The target is Arabidopsis thaliana autophagy-related protein 8h, a ubiquitin-like protein. The site is an exposed strand flanked by helices, with hydrophobic patches among lysines and arginines.

Target sequence: MGIVVKSFKDQFSSDERLKESNNIIAKYPDRIPVIIEKYSNADLPDMEKNKYLVPRDMTVGHFIHMLSKRMQLDPSKALFVFVHNTLPQTASRMDSLYNTFKEEDGFLYMCYSTEKTFG

Starting minibinder, 83 residues: SQEEFFEEIIRRVKENPSLYPYYLEALKGFLTKEEYERIKDLKDPEKRIEALEYILKRFKEAKEAGYNVILSEDEGELYLPGN

This is the structural model for those sequences.
Amino acid sequence: MGIVVKSFKDQFSSDERLKESNNIIAKYPDRIPVIIEKYSNADLPDMEKNKYLVPRDMTVGHFIHMLSKRMQLDPSKALFVFVHNTLPQTASRMDSLYNTFKEEDGFLYMCYSTEKTFG
Amino acid sequence: SQEEFFEEIIRRVKENPSLYPYYLEALKGFLTKEEYERIKDLKDPEKRIEALEYILKRFKEAKEAGYNVILSEDEGELYLPGN
Repeated sequence: MGIVVKSFKDQFSSDERLKESNNIIAKYPDRIPVIIEKYSNADLPDMEKNKYLVPRDMTVGHFIHMLSKRMQLDPSKALFVFVHNTLPQTASRMDSLYNTFKEEDGFLYMCYSTEKTFG
Repeated sequence: SQEEFFEEIIRRVKENPSLYPYYLEALKGFLTKEEYERIKDLKDPEKRIEALEYILKRFKEAKEAGYNVILSEDEGELYLPGN
């Protein structure tokens, strides 16, 4: 029996997640809480931590660039980041994504992949 | 590191108190509106440093809660005005 690595939703109840998101938003009102998880077996590094506090006015493109830098990706590798199975426009602000796609637990969920299409 | 970035800001404000309003505006996103209003007009050098140390504490609390904290895209090499 190995230890199964659980997603954020598998590790915490919806009540626990909502309590955390409410607390984080109250403490850091100019930021949004984002959960980022790797899509399936994408050929990309795992992140040590999947929770992010992101400035509201950061663009999606800047956020993806920051993620690429933190993962130390080879310049030849493409990084695609999805929200609800859709590639967001890179010029969109992170707070616009948050307001549109945040879940009832107060978090914005994204996933990353090497492929431009989800699925 | 991000902690080294905060510590350098504090060191610079100790050396040149006129930098406090500039750095406070860059870091106010770690404060509630009420907290910012309380400290934005501080004049006492010791109180200014305490305020910046409080902001560093708030940043560390987010990291301890398991978050990657994203600063502005200008984080990196610190700007050093004059010698």

All structures and outcomes here are computed, so however plausible the binding effects sound, they are only predictions.

At the start, a binder loop pairs backbone to backbone with target Lys51 and Leu53. Binder Tyr67 lies toward target Glu20 and Ile24, binder Ile70 lies toward target Val54, and helices 2 and 4 meet target Tyr28. Every mutation below is in the binder, and each design builds on the running best.

With Arg58→Trp/Gly66→Gln, interaction with the target is predicted to be disfavoured. In helix 4, Arg58 hydrogen-bonds to the backbone of target Lys27. Tryptophan gives that up and settles against target Tyr28 and Arg31, where binder Phe30 loses its packing, so the bulky ring may be displacing a neighbour. Loop position 66 stays peripheral.

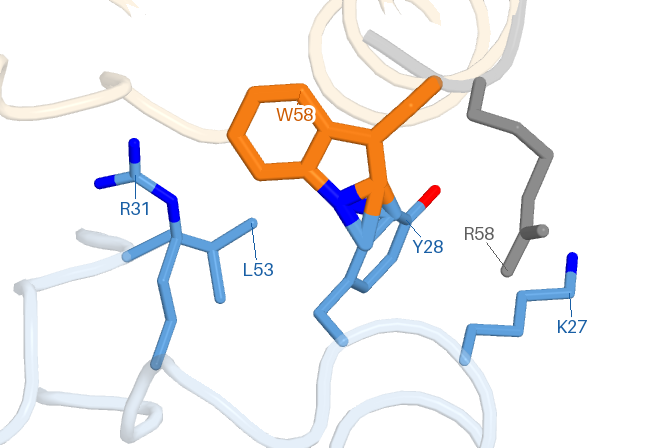
Arg58→Trp, with the old side chain gray, the new one orange, and target Lys27, Tyr28, Arg31 and Leu53 blue. Dashes in these pictures mark polar contacts in a single prediction; a bond that most other predictions lack is treated as absent in the text.

Leu27→Phe/Asp44→Ser/Asn68→Asp/Glu73→Phe, compared with the running best, produces looser modelled binding. Asp68 keeps the strand pairing and gains a salt bridge to target Arg70, but cannot donate asparagine's side-chain hydrogen bonds to the backbone of target Lys49 and Lys51. Phe73 reaches target Met66, while positions 27 and 44 sit off the interface. No single mutation can be blamed.

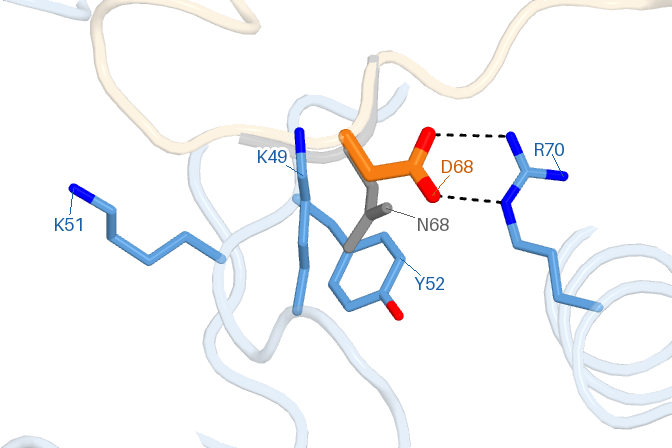
Asn68→Asp beside target Lys49, Lys51, Tyr52 and Arg70.

The computed effect of Ile9→Val/Lys47→Glu/Phe59→Ala on binding is unfavourable. None of these helical positions holds a target contact, yet binder Phe30 slips off target Arg31 and binder Arg58 stops packing against target Lys27. Shrinking hydrophobic side chains may loosen the scaffold that positions them.

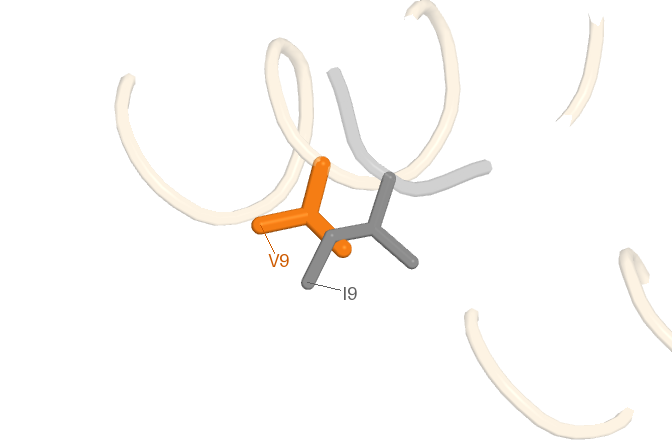
Ile9→Val, with no target residue close enough to draw.

Tyr67→Trp/Asn68→Leu seems to diminish predicted affinity. Trp67 keeps the hydrogen bond to target Glu20 and extends to target Pro33. Leu68 preserves the backbone pairing but replaces the amide's hydrogen bonds with nonpolar contact. The cost could come from those lost bonds or from fitting the larger ring.

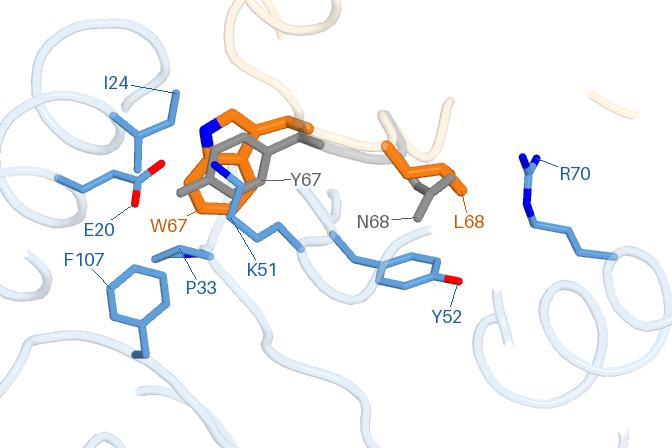
Tyr67→Trp/Asn68→Leu among target Glu20, Ile24, Pro33, Tyr52 and Arg70.

If Glu25→Lys/Asp74→Glu is tested, it is expected to come out ahead of the running best, so both mutations carry forward. Neither position, in helix 2 or helix 5, steadily touches the target, which suggests an indirect effect. Binder Gly29, Thr32 and Ile70 gain contacts with target Arg31, Pro29 and Phe63 respectively, while binder Phe30 leaves target Tyr28.

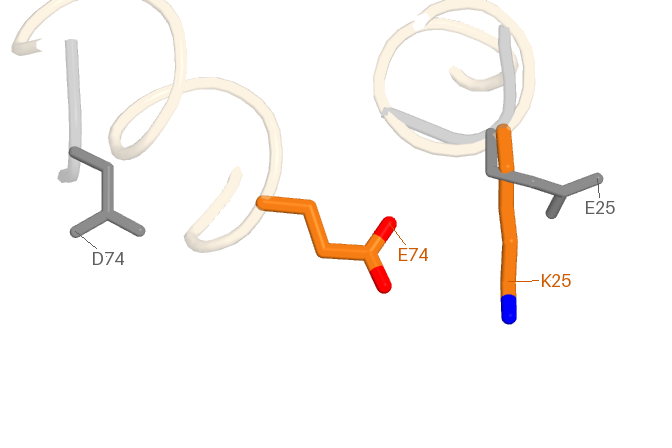
Glu25→Lys/Asp74→Glu, with the old binder laid onto the new pose and no target residue in range.

Under Tyr67→Phe/Val69→Trp/Leu71→Tyr, the modelled interaction is disfavoured. Phe67 keeps the ring's packing but lacks the hydroxyl that bonds to target Glu20. Trp69 moves against target Tyr28, Arg31 and Leu53 as helix 2 loses its hold on that arginine, and Tyr71 stays marginal. Both the missing hydroxyl and crowding are plausible causes.

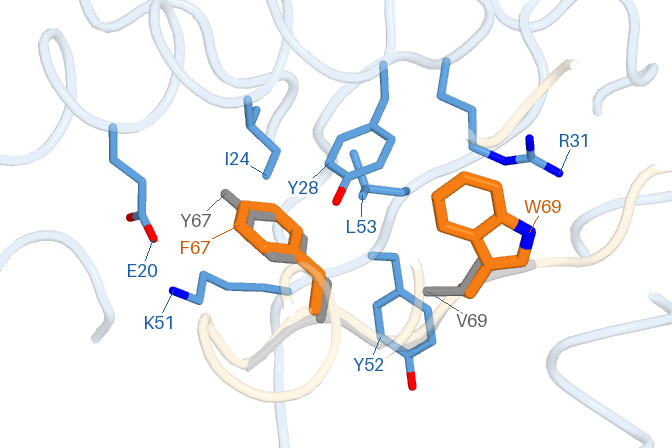
Tyr67→Phe/Val69→Trp with target Glu20, Ile24, Tyr28, Arg31 and Leu53.

Phe6→Leu/Arg38→Lys/Gly76→Leu/Tyr79→Arg produces predicted binding about equal to the running best and is not kept. Only Leu76, in helix 5, reaches the target, at Met66. That hydrophobic gain may be offset by binder Ile70 losing contact with target Phe63.

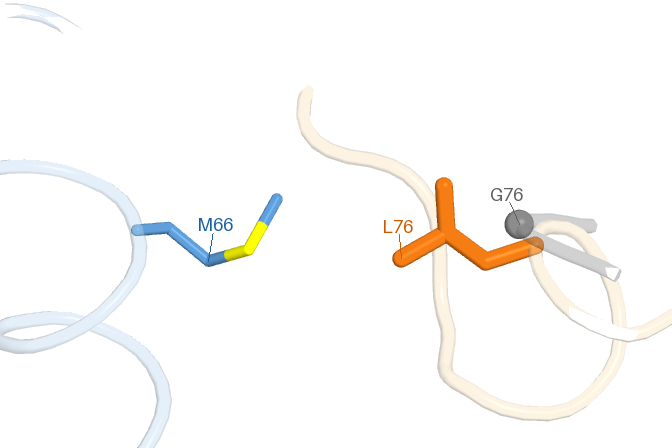
Gly76→Leu next to target Met66.

For Lys47→Glu/Glu53→Lys/Leu80→Glu/Pro81→Lys, the computed effect is slightly favourable, and the set is kept. These positions in helices 4 and 5 lie off the interface, so contacts do not explain the gain. It does make Lys47→Glu a less likely culprit in the earlier design containing it.

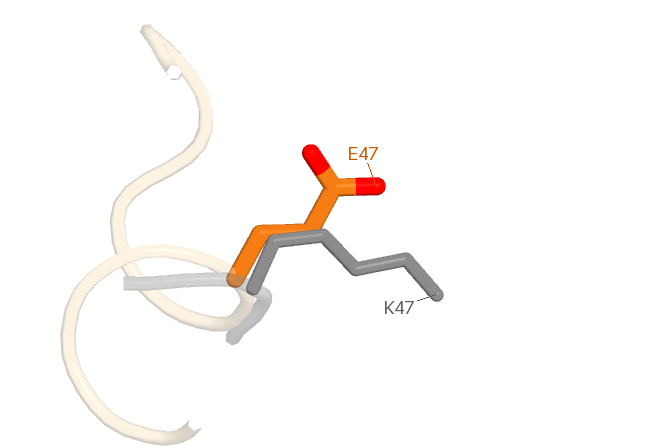
Lys47→Glu, with no target residue near enough to show.

Arg58→Lys/Asn68→Asp/Ile70→Glu seems to leave predicted affinity intact, and the running best stands. Lys58 preserves the hydrogen bond to the backbone of target Lys27. Asp68 again loses the amide's bonds, and Glu70 lets go of target Pro55 and Met58, but both acids form salt bridges with target Arg70. Charge pairing may repay those losses while the strand pairing holds.

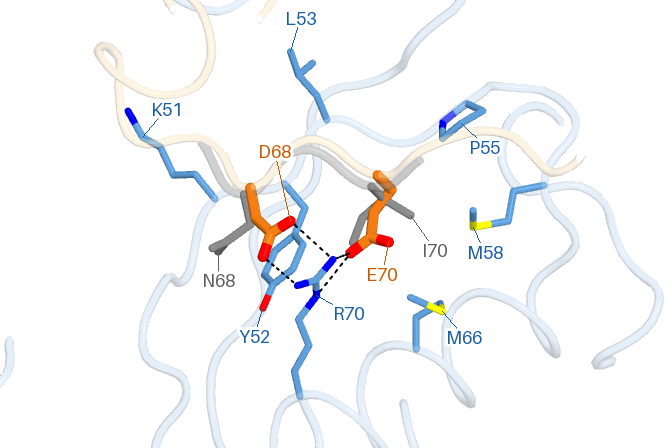
Asn68→Asp/Ile70→Glu near target Tyr52, Pro55, Met58 and Arg70.

Phe30→Met/Val69→Ile should, by prediction, come out level with the running best, and is not adopted. Met30 in helix 2 rests on target Tyr28 instead of Arg31, and the backbone of Ile69 bonds to target Arg70. These modest hydrophobic swaps appear to exchange comparable contacts.

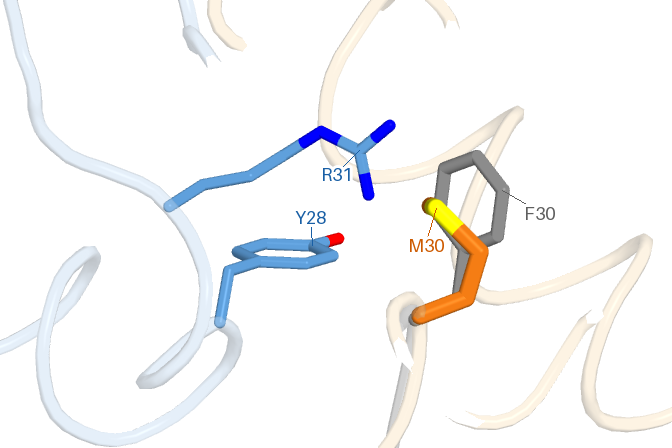
Phe30→Met beside target Tyr28 and Arg31.

With Leu31→Met/Thr32→Leu/Ser72→Phe, interaction is predicted to be strongly disfavoured. The small loop residues Thr32 and Ser72 sit against target Pro29 and Pro55. Leu32 shifts to target Tyr28 and Arg31, while Met31 and Phe72 find no lasting partner. Binder Gly29 and Phe30 both lose target Arg31, suggesting that the added bulk unseats this edge of the interface.

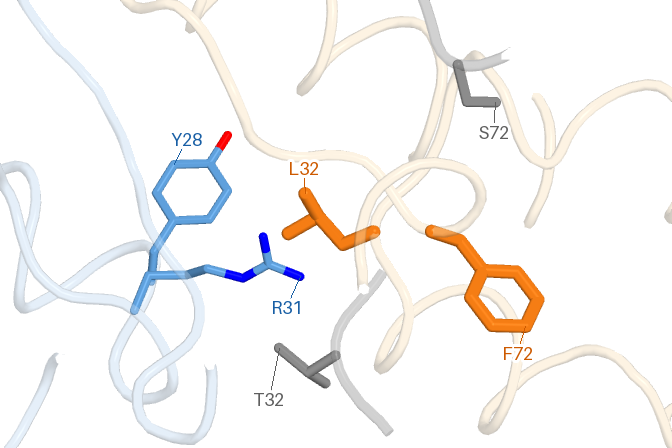
Thr32→Leu/Ser72→Phe with target Tyr28 and Arg31, the old binder laid onto the new pose.

Gly29→Arg/Ala65→Tyr gives looser computed binding than the running best. Arg29 in helix 2 adds salt bridges to target Asp30 and Asp57, and Tyr65 in helix 4 meets target Ile24 and hydrogen-bonds to target Lys27. Binder Arg58 stops packing against that lysine, but the contacts mostly look like gains and do not explain the result.

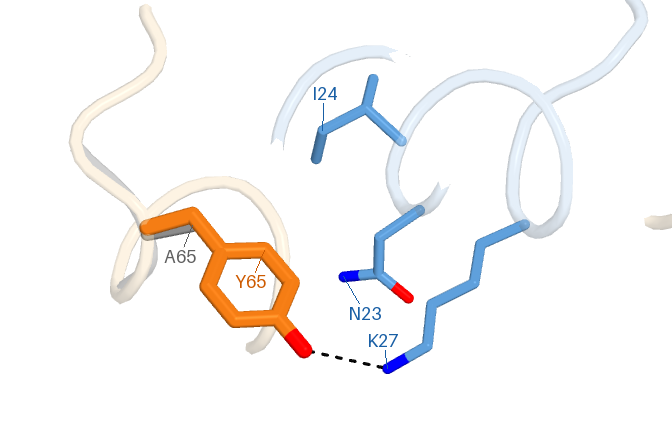
Ala65→Tyr near target Asn23, Ile24 and Lys27.

The predicted effect of Tyr67→Thr/Ile70→Trp is highly unfavourable. The binder can no longer be placed reliably, so its new contacts are unknown. Threonine presumably cannot fill the tyrosine's space by target Ile24 and Leu53, and tryptophan may be too large for the isoleucine's patch around target Val54 and Phe63.

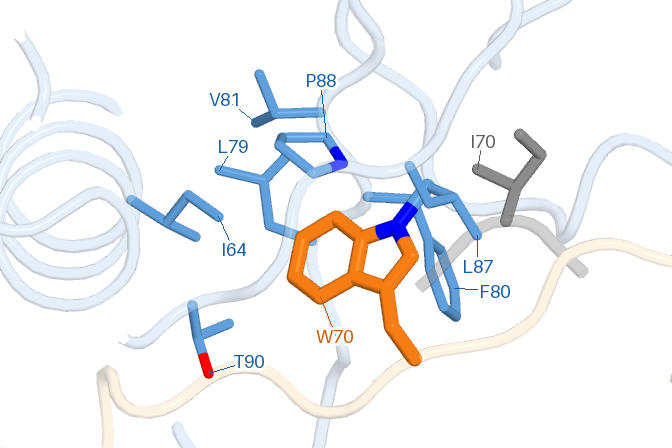
Ile70→Trp with target Ile64, Leu79, Phe80 and Leu87, the old binder laid onto the new pose.

Ala26→Gly/Lys28→Arg/Phe59→Ala/Lys60→Arg appears to reduce modelled affinity. None of the new side chains engages the target, but binder Glu61 loses its salt bridge to target Lys27 and binder Phe30 leaves target Arg31. A flexible glycine in helix 2 or the missing ring in helix 4 could weaken the support for those contacts.

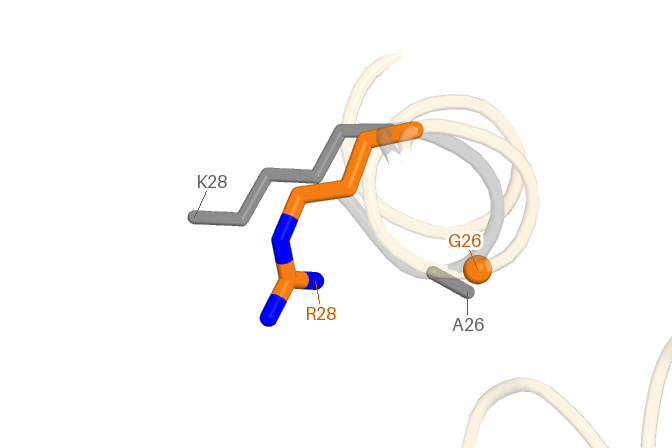
Ala26→Gly/Lys28→Arg, with the old binder laid onto the new pose and no target residue nearby.

If tested, Leu24→Val/Arg58→Lys/Ala65→Lys is expected to come out slightly ahead, and it becomes the running best. Lys58 keeps the hydrogen bonds to target Lys27 and Tyr28. Lys65 retains a backbone bond to target Lys51, although its charge sits near target Lys27, and Val24 is off the interface. Nothing in these contacts clearly accounts for the small gain.

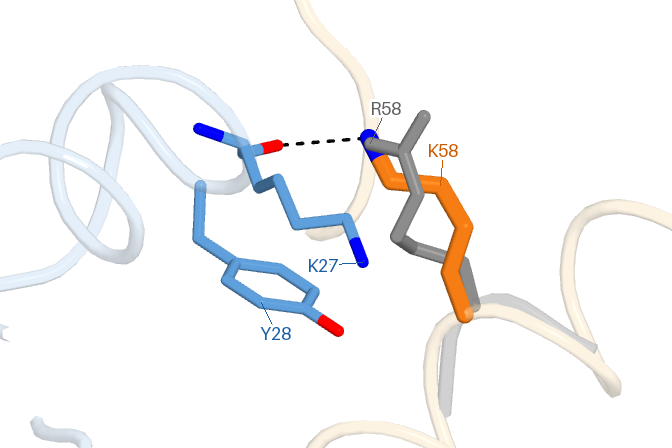
Arg58→Lys beside target Lys27 and Tyr28.

Under Asp44→Ser/Phe59→Ala, the computed interaction is disfavoured. Neither position contacts the target steadily, but binder Ala62 loses its backbone hydrogen bond to target Tyr28. Phe59→Ala again accompanies a setback, which suggests a structural role for the ring, although Asp44→Ser also appears in an earlier losing design.

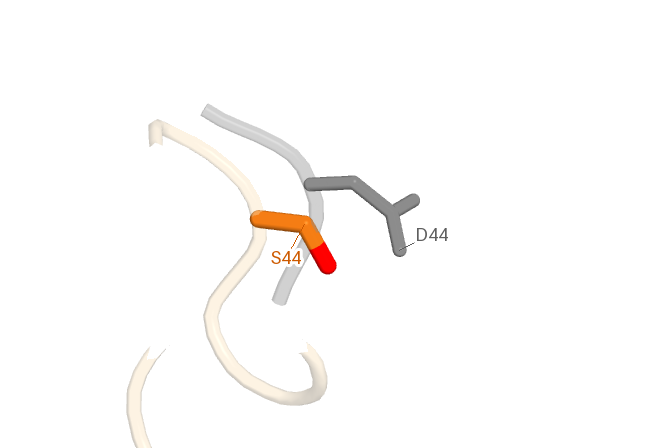
Asp44→Ser, with no target residue within drawing range.

Lys28→Arg/Lys58→Arg/Lys65→Ala produces roughly equivalent predicted binding and is not kept. Arg58 regains packing against target Lys27, Ala65 removes the nearby positive charge, and Arg28 only grazes target Asp30. Since restoring positions 58 and 65 changes little here, Leu24→Val may have contributed to the earlier gain, though it is not tested alone.

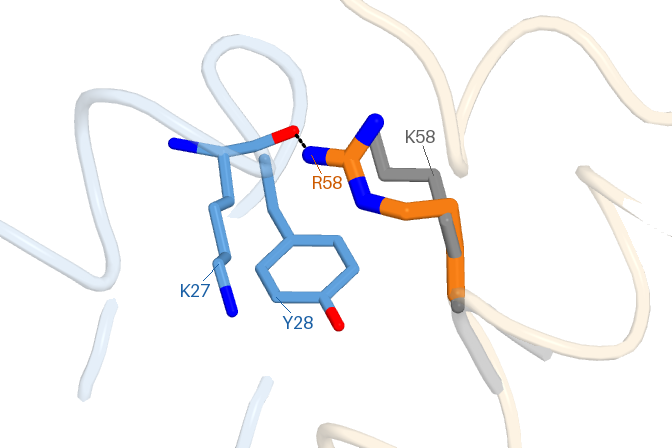
Lys58→Arg next to target Lys27 and Tyr28.

The modelled effect of Gln2→Leu/Gly29→Ala/Lys53→Glu/Ser72→Leu is about null, leaving the running best in place. Leu72 stays on target Pro55 and adds a backbone bond to target His62, while positions 2 and 53 remain off the interface. Ala29 loses the bond to target Arg31 and binder Glu61 its salt bridge, but binder Thr32 picks up target Asp30. The gains and losses may cancel.

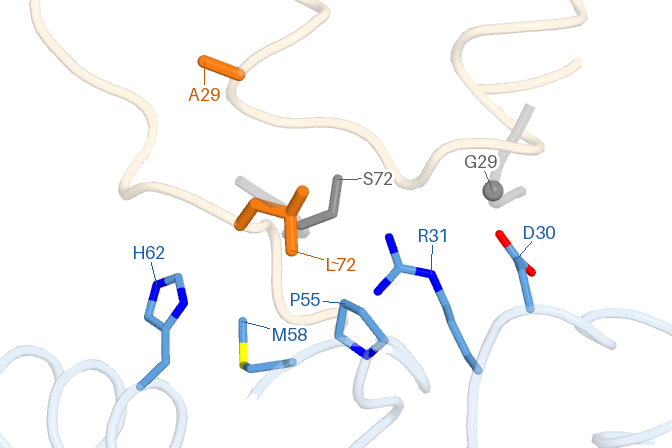
Gly29→Ala/Ser72→Leu with target Asp30, Arg31, Pro55, Met58 and His62.

Gly66→Tyr/Tyr67→Ile seems to diminish predicted affinity sharply. Ile67 loses the tyrosine's hydrogen bond and broad packing, merely brushing target Lys51. The binder adopts a different pose, with Tyr66 against target Phe8, Phe12 and Ile35 and bonded to target Glu37. An aromatic ring one position earlier apparently cannot substitute for the one at 67.

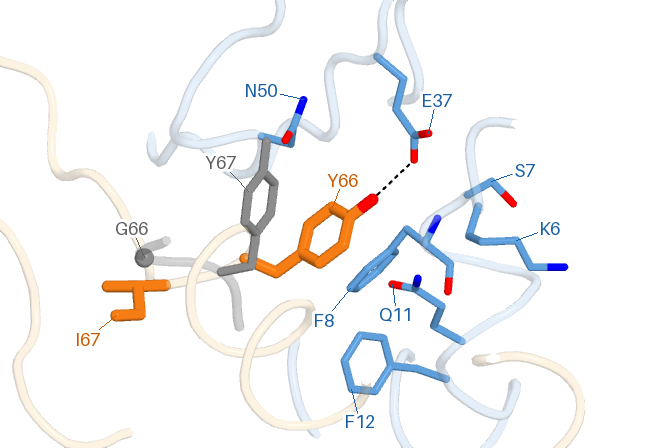
Gly66→Tyr/Tyr67→Ile with target Phe8, Phe12, Glu37 and Asn50, the old binder laid onto the new pose.

The overall best design carries Leu24→Val/Glu25→Lys/Lys47→Glu/Glu53→Lys/Arg58→Lys/Ala65→Lys/Asp74→Glu/Leu80→Glu/Pro81→Lys. It is predicted to bind far better than the start, with a confidently modelled interface, even though most of its mutations make no target contact.

Final sequence: SQEEFFEEIIRRVKENPSLYPYYVKALKGFLTKEEYERIKDLKDPEERIEALKYILKKFKEAKEKGYNVILSEEEGELYEKGN

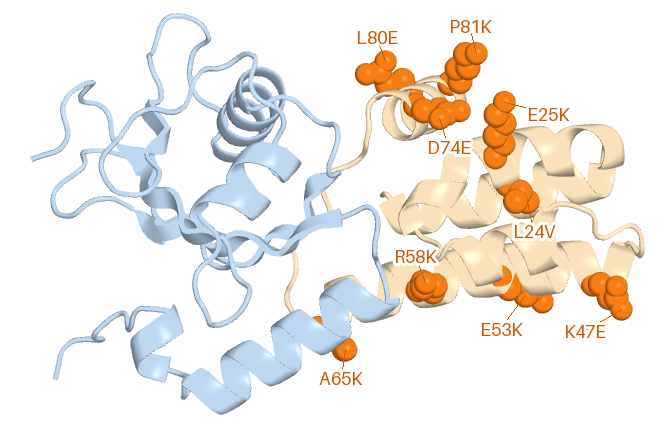
The whole final complex, with the target pale blue, the binder pale orange and side chains that differ from the start as orange spheres.

For this target, the predictions favour a binder loop that pairs with the strand at target Lys51 and Leu53. Binder position 67 suits tyrosine, with its ring against target Ile24 and Leu53 and its hydroxyl at target Glu20. Position 68 suits asparagine, whose amide bonds to the target backbone, and position 70 suits isoleucine, which covers target Val54, Met58 and Phe63. Acids at both 68 and 70 are tolerated in one design, probably through target Arg70.

Around that loop, the favoured binder has lysine or arginine at 58 and glutamate at 61 for target Lys27, Ala62 against target Tyr28, phenylalanine or methionine at 30, and Phe59 retained in the scaffold. The predictions argue against removing the ring at 67, placing tryptophan at 58, 69 or 70, or combining leucine at 32 with phenylalanine at 72, though each warning comes from mutations made in groups. Extra contacts alone are a poor guide here: the predicted gains come from designs that leave the central loop intact and adjust the helices around it.